An exposed leucine, ringed by side chains from neighboring binder helices, marks this site on RuvA, a subunit of the Holliday junction branch migration complex of Anoxybacillus flavithermus. The binder is a 90-residue miniprotein with three helices. All structures and binding effects described here are computed, not measured.

Target sequence: MIEFIRGYVDYVCPEYVVIENNGVGYQIFTPNPFSFQMNKQQQIVVYTYQYVREDVLALYGFHTRQERMLFAKLLQVSGIGPKGALAILAAGQLEQLVEAIEAENDQFLCKFPGVGKKTARQMILDLKGKLQAIVPDAFPNLFTEPLEETNALSEAIEALKALGYADKEIQKVVPMLRQERLSTEGYIKLALQKLLK

Starting binder, the current lead at the outset: SMSPREQAALREYEKLLNILIMLLAIIEELFREMREAAGGDEEELREVERQYRAMMRRLLRRFERFLRRFPQFMNAAARQLLADIRRALQ

Predicted starting complex, target first:
């Protein structure tokens, strides 16, 4: 069993990285392949999970052993395959993911890519009480950004712009939105209801 | 290490991806509620579905543009989100 590969980043693409060790390039599927571009001139360690099935041989790789452990735990969930587990890990908020499983917060789990109500409930059923080896702050912090003050309306306006609404369209609904005291999600829902009419 | 320009681009990528993840969840919730409110009214349900598909196509166009702008930062979450949106439009 391959525990890790130590080497240099040879190639990065959307699905995988290649780590060269002593003239051998290992193709390694990972949640965020481009996170390895920061280390191209340095020798790095990638902790691997060997995925072997009758017609599949693949290496999955992570920056830490705890990230690999969470990947392996996610694979134990009925309905989660390797692609689904990578997507969940790539979405971030992994401490919150673990907390949501232990708290049986299926609504929060549904916010992860590819996770519907059935999968969220299955994650709780299969994993609650089984994540104790994963300690707080165990996951790499891809961002060390201080917590910003939340302005729910401002965040909602940013989301509407991301969805492609013009400033004029947004400004037509902003005065009505300001009359309410809602979460970011609440503001977005109300705005979309008005913009649909 | 990444240049300041690359760091800013990565930060923008991550912010936009998180917004798009949130938007998909909100759109699904909103239209679930709208379908429930329509009840058994077939004409209203057809209008809700038309609006849903139009909104999901808007999201898809924005997400495809986002992916073309940041191809170097593609990751498993972005791929899964794209698959989720396309599946909803089948």
């Amino acid at each position: 069993m391959i525990e890790f590969i130590r080497g240099y980043v040879d190639y990065v693409c959307p699905e995988y990285v290649v780590i060269e060790n002593n003239g051998v390039g290992y193709q390694i599927f990972t949640p965020n392949p481009f996170s390895f571009q920061m280390n191209k001139q340095q020798q790095i360690v990638v902790y691997t999970y060997q995925y072997v099935r009758e017609d599949v041989l693949a290496l999955y790789g992570f920056h830490t052993r705890q990230e690999r452990m969470l990947f392996a735990k996610l694979l134990q969930v009925s309905g989660i395959g390797p692609k689904g587990a990578l997507a969940i890990l790539a979405a971030g908020q992994l401490e919150q993911l673990v907390e949501a499983i232990e708290a049986e917060n299926d609504q929060f789990l549904c916010k992860f890519p590819g996770v519907g109500k059935k999968t969220a409930r299955q994650m709780i059923l299969d994993l609650k009480g089984k994540l104790q080896a994963i300690v707080p702050d165990a996951f790499p912090n891809l961002f060390t950004e201080p917590l910003e003050e939340t302005n729910a309306l401002s965040e909602a306006i940013e989301a509407l712009k991301a969805l492609g609404y013009a400033d004029k369209e947004i400004q037509k609904v902003v005065p009505m939105l300001r009359q309410e005291r809602l979460s970011t999600e609440g503001y977005i829902k109300l705005a979309l209801q008005k913009l649909l009419k | 290490s990444m240049s300041p320009r690359e760091q800013a681009a990565l930060r923008e990528y991550e912010k936009l991806l998180n917004i798009l993840i949130m938007l998909l969840a909100i759109i699904e919730e909103l239209f679930r509620e709208m379908r429930e409110a329509a009840g058994g009214d077939e004409e209203e349900l057809r209008e809700v579905e038309r609006q849903y598909r139009a909104m999901m196509r808007r999201l898809l166009r924005r997400f495809e543009r986002f992916l073309r702008r940041f191809p170097q930062f593609m990751n498993a979450a972005a791929r899964q989100l794209l698959a989720d949106i396309r599946r909803a439009l089948q």

The first candidate combines Q51W, R62S and N75L, and is predicted to bind worse. Binder R62 lies against that leucine, target L163, and its neighbor G164. Serine keeps a hydrogen bond to the target A162 backbone but loses this packing. Binder L75 gives up the hydrogen bond to target N32, while W51 still meets target L196. The binder also shifts, and no single swap can be blamed.

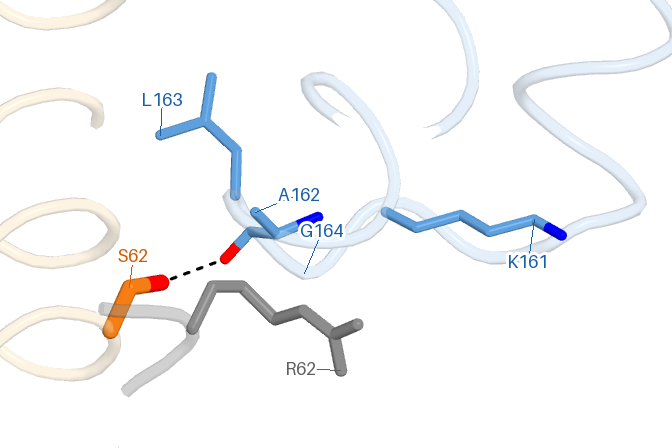
R62S beside target A162, L163 and G164, with the old side chain gray, the new one orange and target residues blue. These views use one predicted model apiece and draw its polar contacts as dashes; the text follows the consensus of the predictions, so the two can differ.

With N18Q, predicted binding is improved. Asparagine only grazes target A91. Glutamine, one methylene longer, hydrogen-bonds to the A91 backbone and to target Q93, so the same amide probably benefits from extra reach. This becomes the current lead.

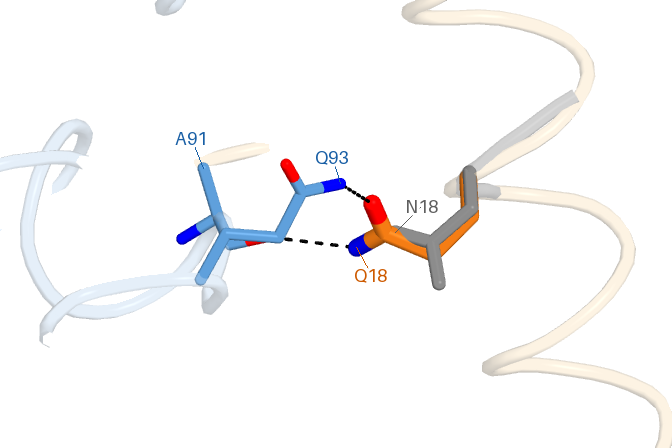
N18Q with target A91 and Q93.

Pairing L30Y with L81I is expected to reduce affinity. Binder L30 rests on target K189, L192 and Q193, whereas tyrosine reaches Q193 and L196 and may be too bulky for the original spot. Binder M34 also loses target L196. Position 81 only brushes target P113 either way.

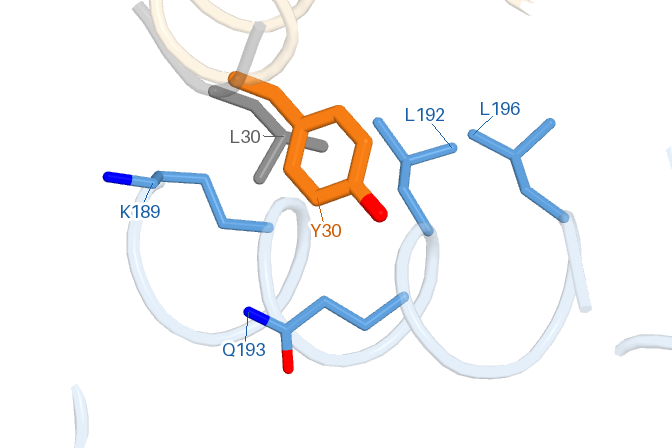
L30Y with target K189, L192, Q193 and L196.

I26M with M74N makes predicted affinity far lower. In the current lead, I26 nestles among target E185, I188 and K189, and M74 touches target P14. The candidate cannot be placed reliably, so its contacts offer no explanation.

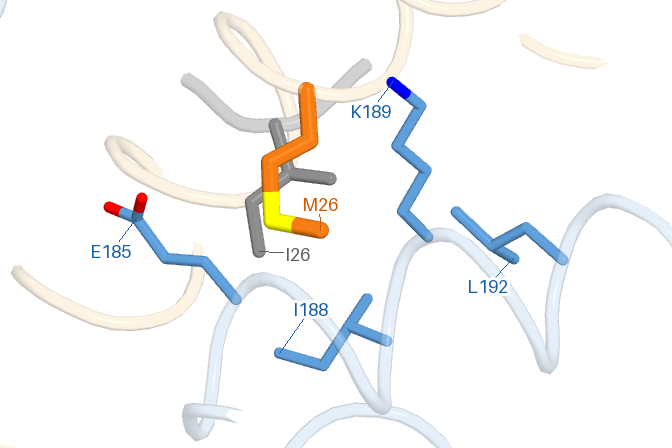
I26M with target E185, I188, K189 and L192.

Together, L23E, I27Q and E33H are predicted to be very harmful. Again no dependable binding mode emerges. Binder L23 normally covers target A159 and L163, where burying a carboxylate is probably costly. The other swaps make a residue near target L192 polar and remove the acid paired with target K189.

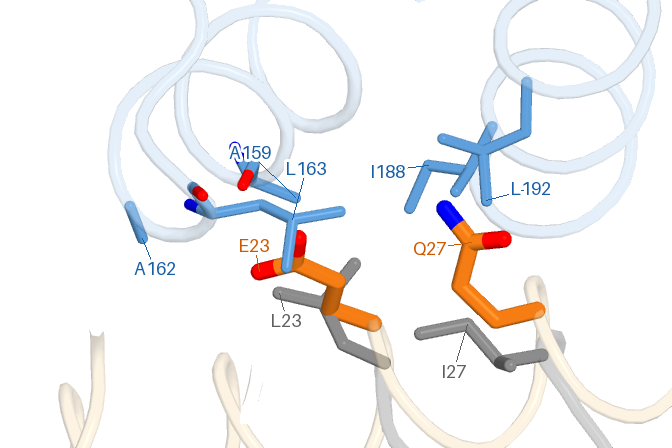
L23E and I27Q laid onto the earlier design's pose, with target A159, L163, I188 and L192.

E14Q leaves predicted binding essentially unchanged. The glutamate has no stable partner in the current lead, while glutamine hydrogen-bonds to the backbone of target L142 and F143. New bonds at a loop may only repay the cost of displacing water. The swap is not kept here.

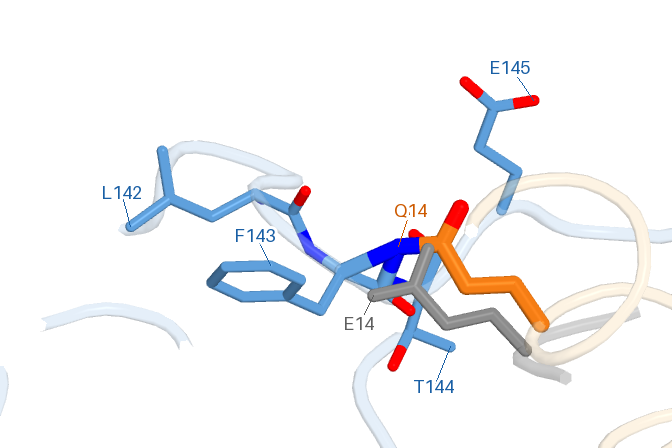
E14Q with target L142, F143 and T144.

The candidate carrying A76L and D84K is predicted to bind worse. Binder A76 sits close enough for a backbone-to-backbone hydrogen bond with target P31. Leucine loses that bond, perhaps by holding the chains apart. Lysine also loses the bond from binder D84 to the target G114 backbone, so either swap could be responsible.

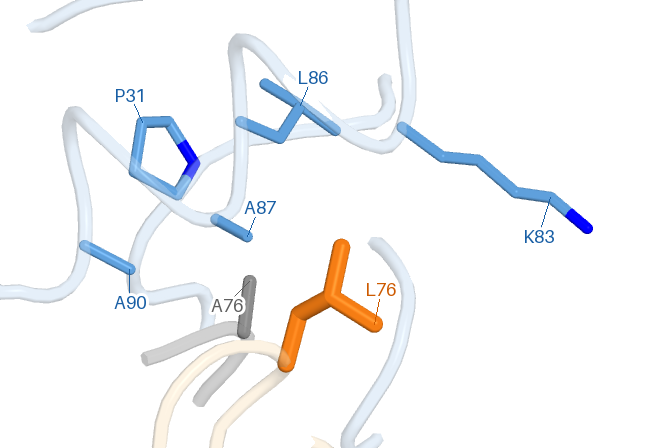
A76L with target P31, L86 and A87.

Combining I21K, L30V and Q80L is expected to reduce affinity sharply. Lysine gains hydrogen bonds to the backbone of target C110 and V115, but V30 loses target Q93's distant counterpart, Q193, and L80 loses target G114. The salt bridge from binder K15 to target E158 disappears too. The losses, and perhaps partial burial of the new charge, seem to outweigh the gains.

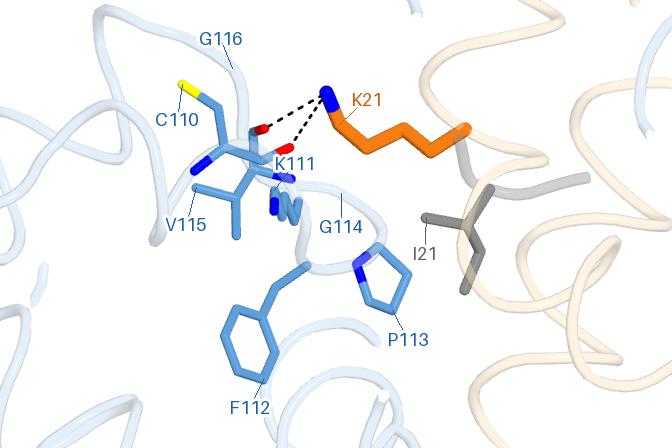
I21K with target C110, F112, P113 and V115.

L81P is predicted to be harmless. Leucine merely skims target P113, and proline makes no lasting contact. Proline usually strains a helix, and contacts such as binder M2 with target M38 do vanish, so the contacts do not fully explain this tolerance. The current lead stays.

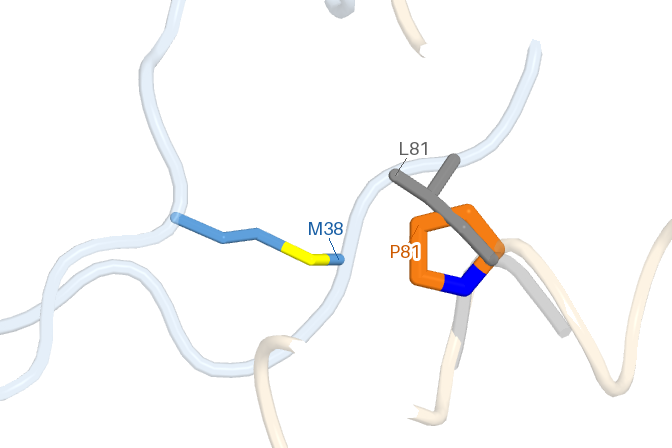
L81P, with the old binder laid onto the new pose and target M38 drawn.

With E14Q, I26V and R62Q together, predicted affinity is higher. Binder Q14 bonds to the target L142 backbone, the smaller V26 retains target E185, I188 and K189, and Q62 still covers target L163 and G164 without arginine's bond to A162. Binder L23 also gains target I188. E14Q was neutral alone, which suggests a role for the other swaps or for the combination. All three enter the current lead.

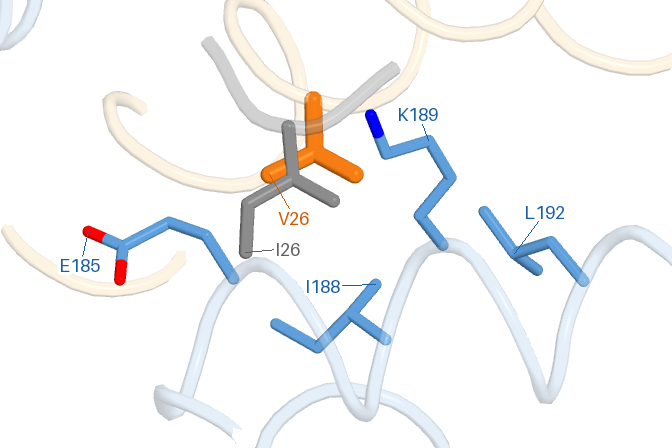
I26V with target E185, I188, K189 and L192.

Predicted binding is reduced by I21V, E29Q and D84L. Valine still touches target P113, and position 29 gives up only a glancing contact with target K189. The clearest loss is the hydrogen bond from binder D84 to the target G114 backbone, which a leucine side chain cannot form.

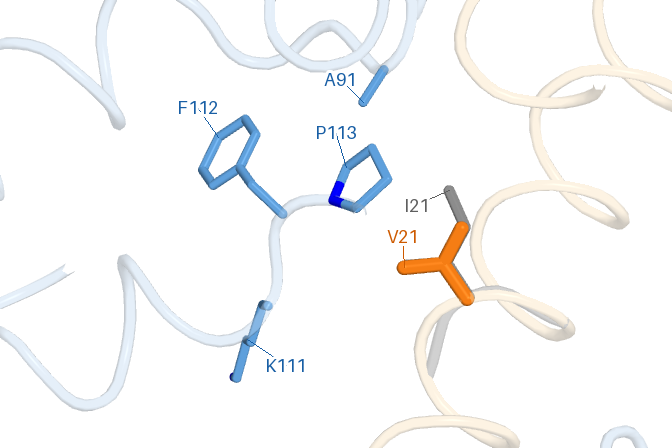
I21V with target A91, K111, F112 and P113.

A candidate with M22R, R58M and Q62I is predicted to bind far worse. Binder R22 forms salt bridges with target E155 and E185 but abandons methionine's packing against target T184 and I188. Binder M58 loses arginine's hold on target G164 and Y165 and scarcely reaches L163, although I62 still touches it. Exposed charge pairs may be poor compensation for close packing.

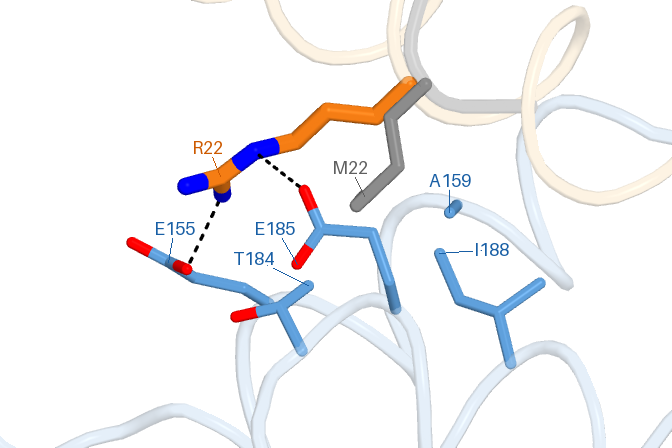
M22R with target E155, T184, E185 and I188.

Q14E and Q18N restore two starting residues and are predicted to be harmful. Binder E14 bonds to target T144 in place of L142, and N18 no longer reaches target Q93. Given the earlier single swaps, position 18 is the likelier cause. Both glutamines stay.

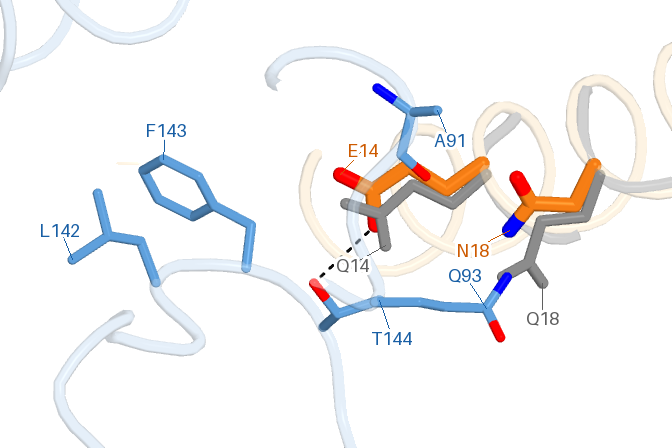
Q14E and Q18N with target A91, Q93, L142, F143 and T144.

L20F with A83E is expected to enhance affinity. Binder L20 has no consistent target contact, whereas the larger phenylalanine reaches target A162. Position 83 has no regular partner before or after. The added nonpolar packing is a plausible cause, though neither swap is tested alone. Both join the current lead.

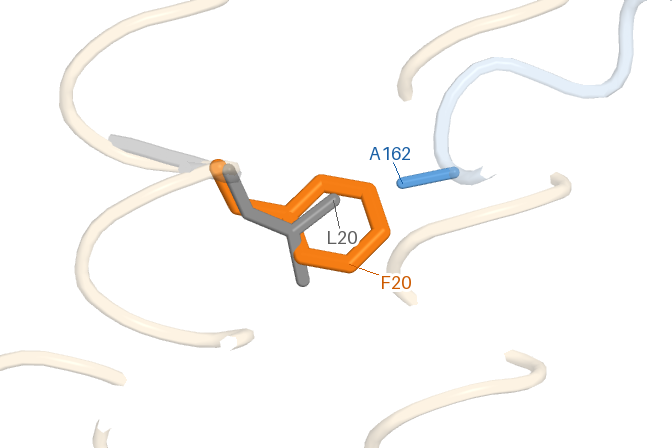
L20F with target A162.

After V26T, predicted binding is about the same. Threonine has valine's branched shape and keeps its contacts with target E185, I188 and K189, suggesting that this partly polar spot tolerates a hydroxyl. The current lead retains valine.

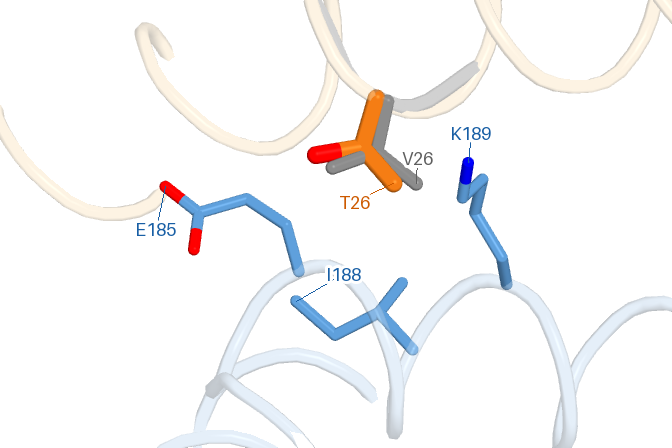
V26T with target E185, I188 and K189.

K15D plus L23K greatly lowers predicted affinity. The model finds no trustworthy placement, so only the old contacts offer clues. Aspartate would face the like charge of target E158, and lysine would bring a charge onto nonpolar target A159 and L163.

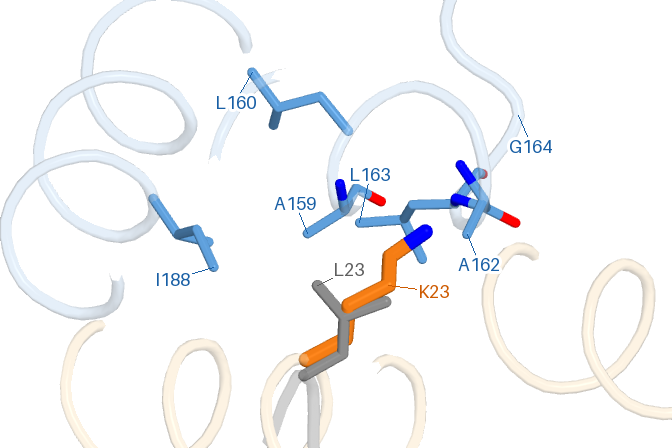
L23K laid onto the earlier design's pose, with target A159, L163 and I188.

F20W is predicted to be neither helpful nor harmful. Tryptophan lies on target A162 just as phenylalanine does, and a small alanine probably offers little more surface to a larger ring. Phenylalanine is kept.

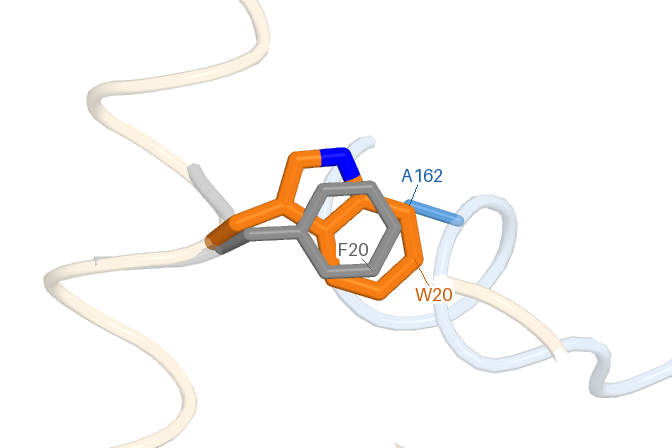
F20W with target A162.

The best design overall carries E14Q, N18Q, L20F, I26V, R62Q and A83E. Its interface is modelled with confidence, and it is predicted to bind far better than the start.

Final binder: SMSPREQAALREYQKLLQIFIMLLAVIEELFREMREAAGGDEEELREVERQYRAMMRRLLRQFERFLRRFPQFMNAAARQLLEDIRRALQ

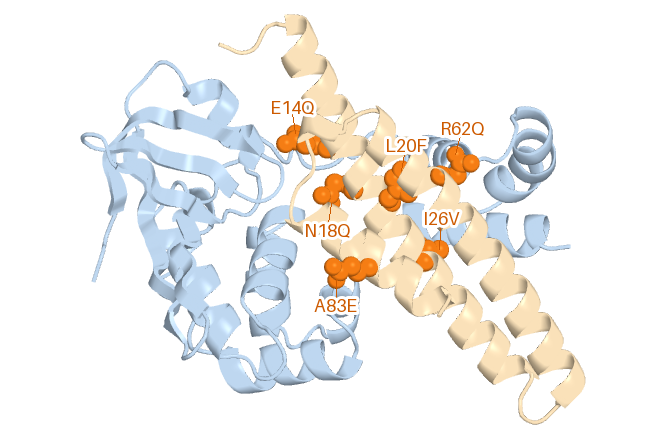
The whole final complex, with the target pale blue, the binder pale orange and side chains that differ from the start as orange spheres.

The predictions favor a nonpolar binder face, built from M22, L23, L30, M55 and L59, over target A159, L163, I188, L192 and L196. They suit a small branched residue at binder position 26 and an aromatic ring at 20. Around this core, the best-supported choice is glutamine at 18, reaching target A91 and Q93. The favored designs also keep binder K15 opposite target E158, R58 along target L163 to Y165, N75 at target N32, a small A76 by target P31, and D84 at the target G114 backbone.

The predictions disfavor charge at binder positions 21 to 23, extra bulk at 30 or 76, methionine at 26, and loss of the hydrogen-bonding side chains at 58, 75 and 84. These warnings all come from combined swaps, so each marks a likely risk whose individual cost is unknown.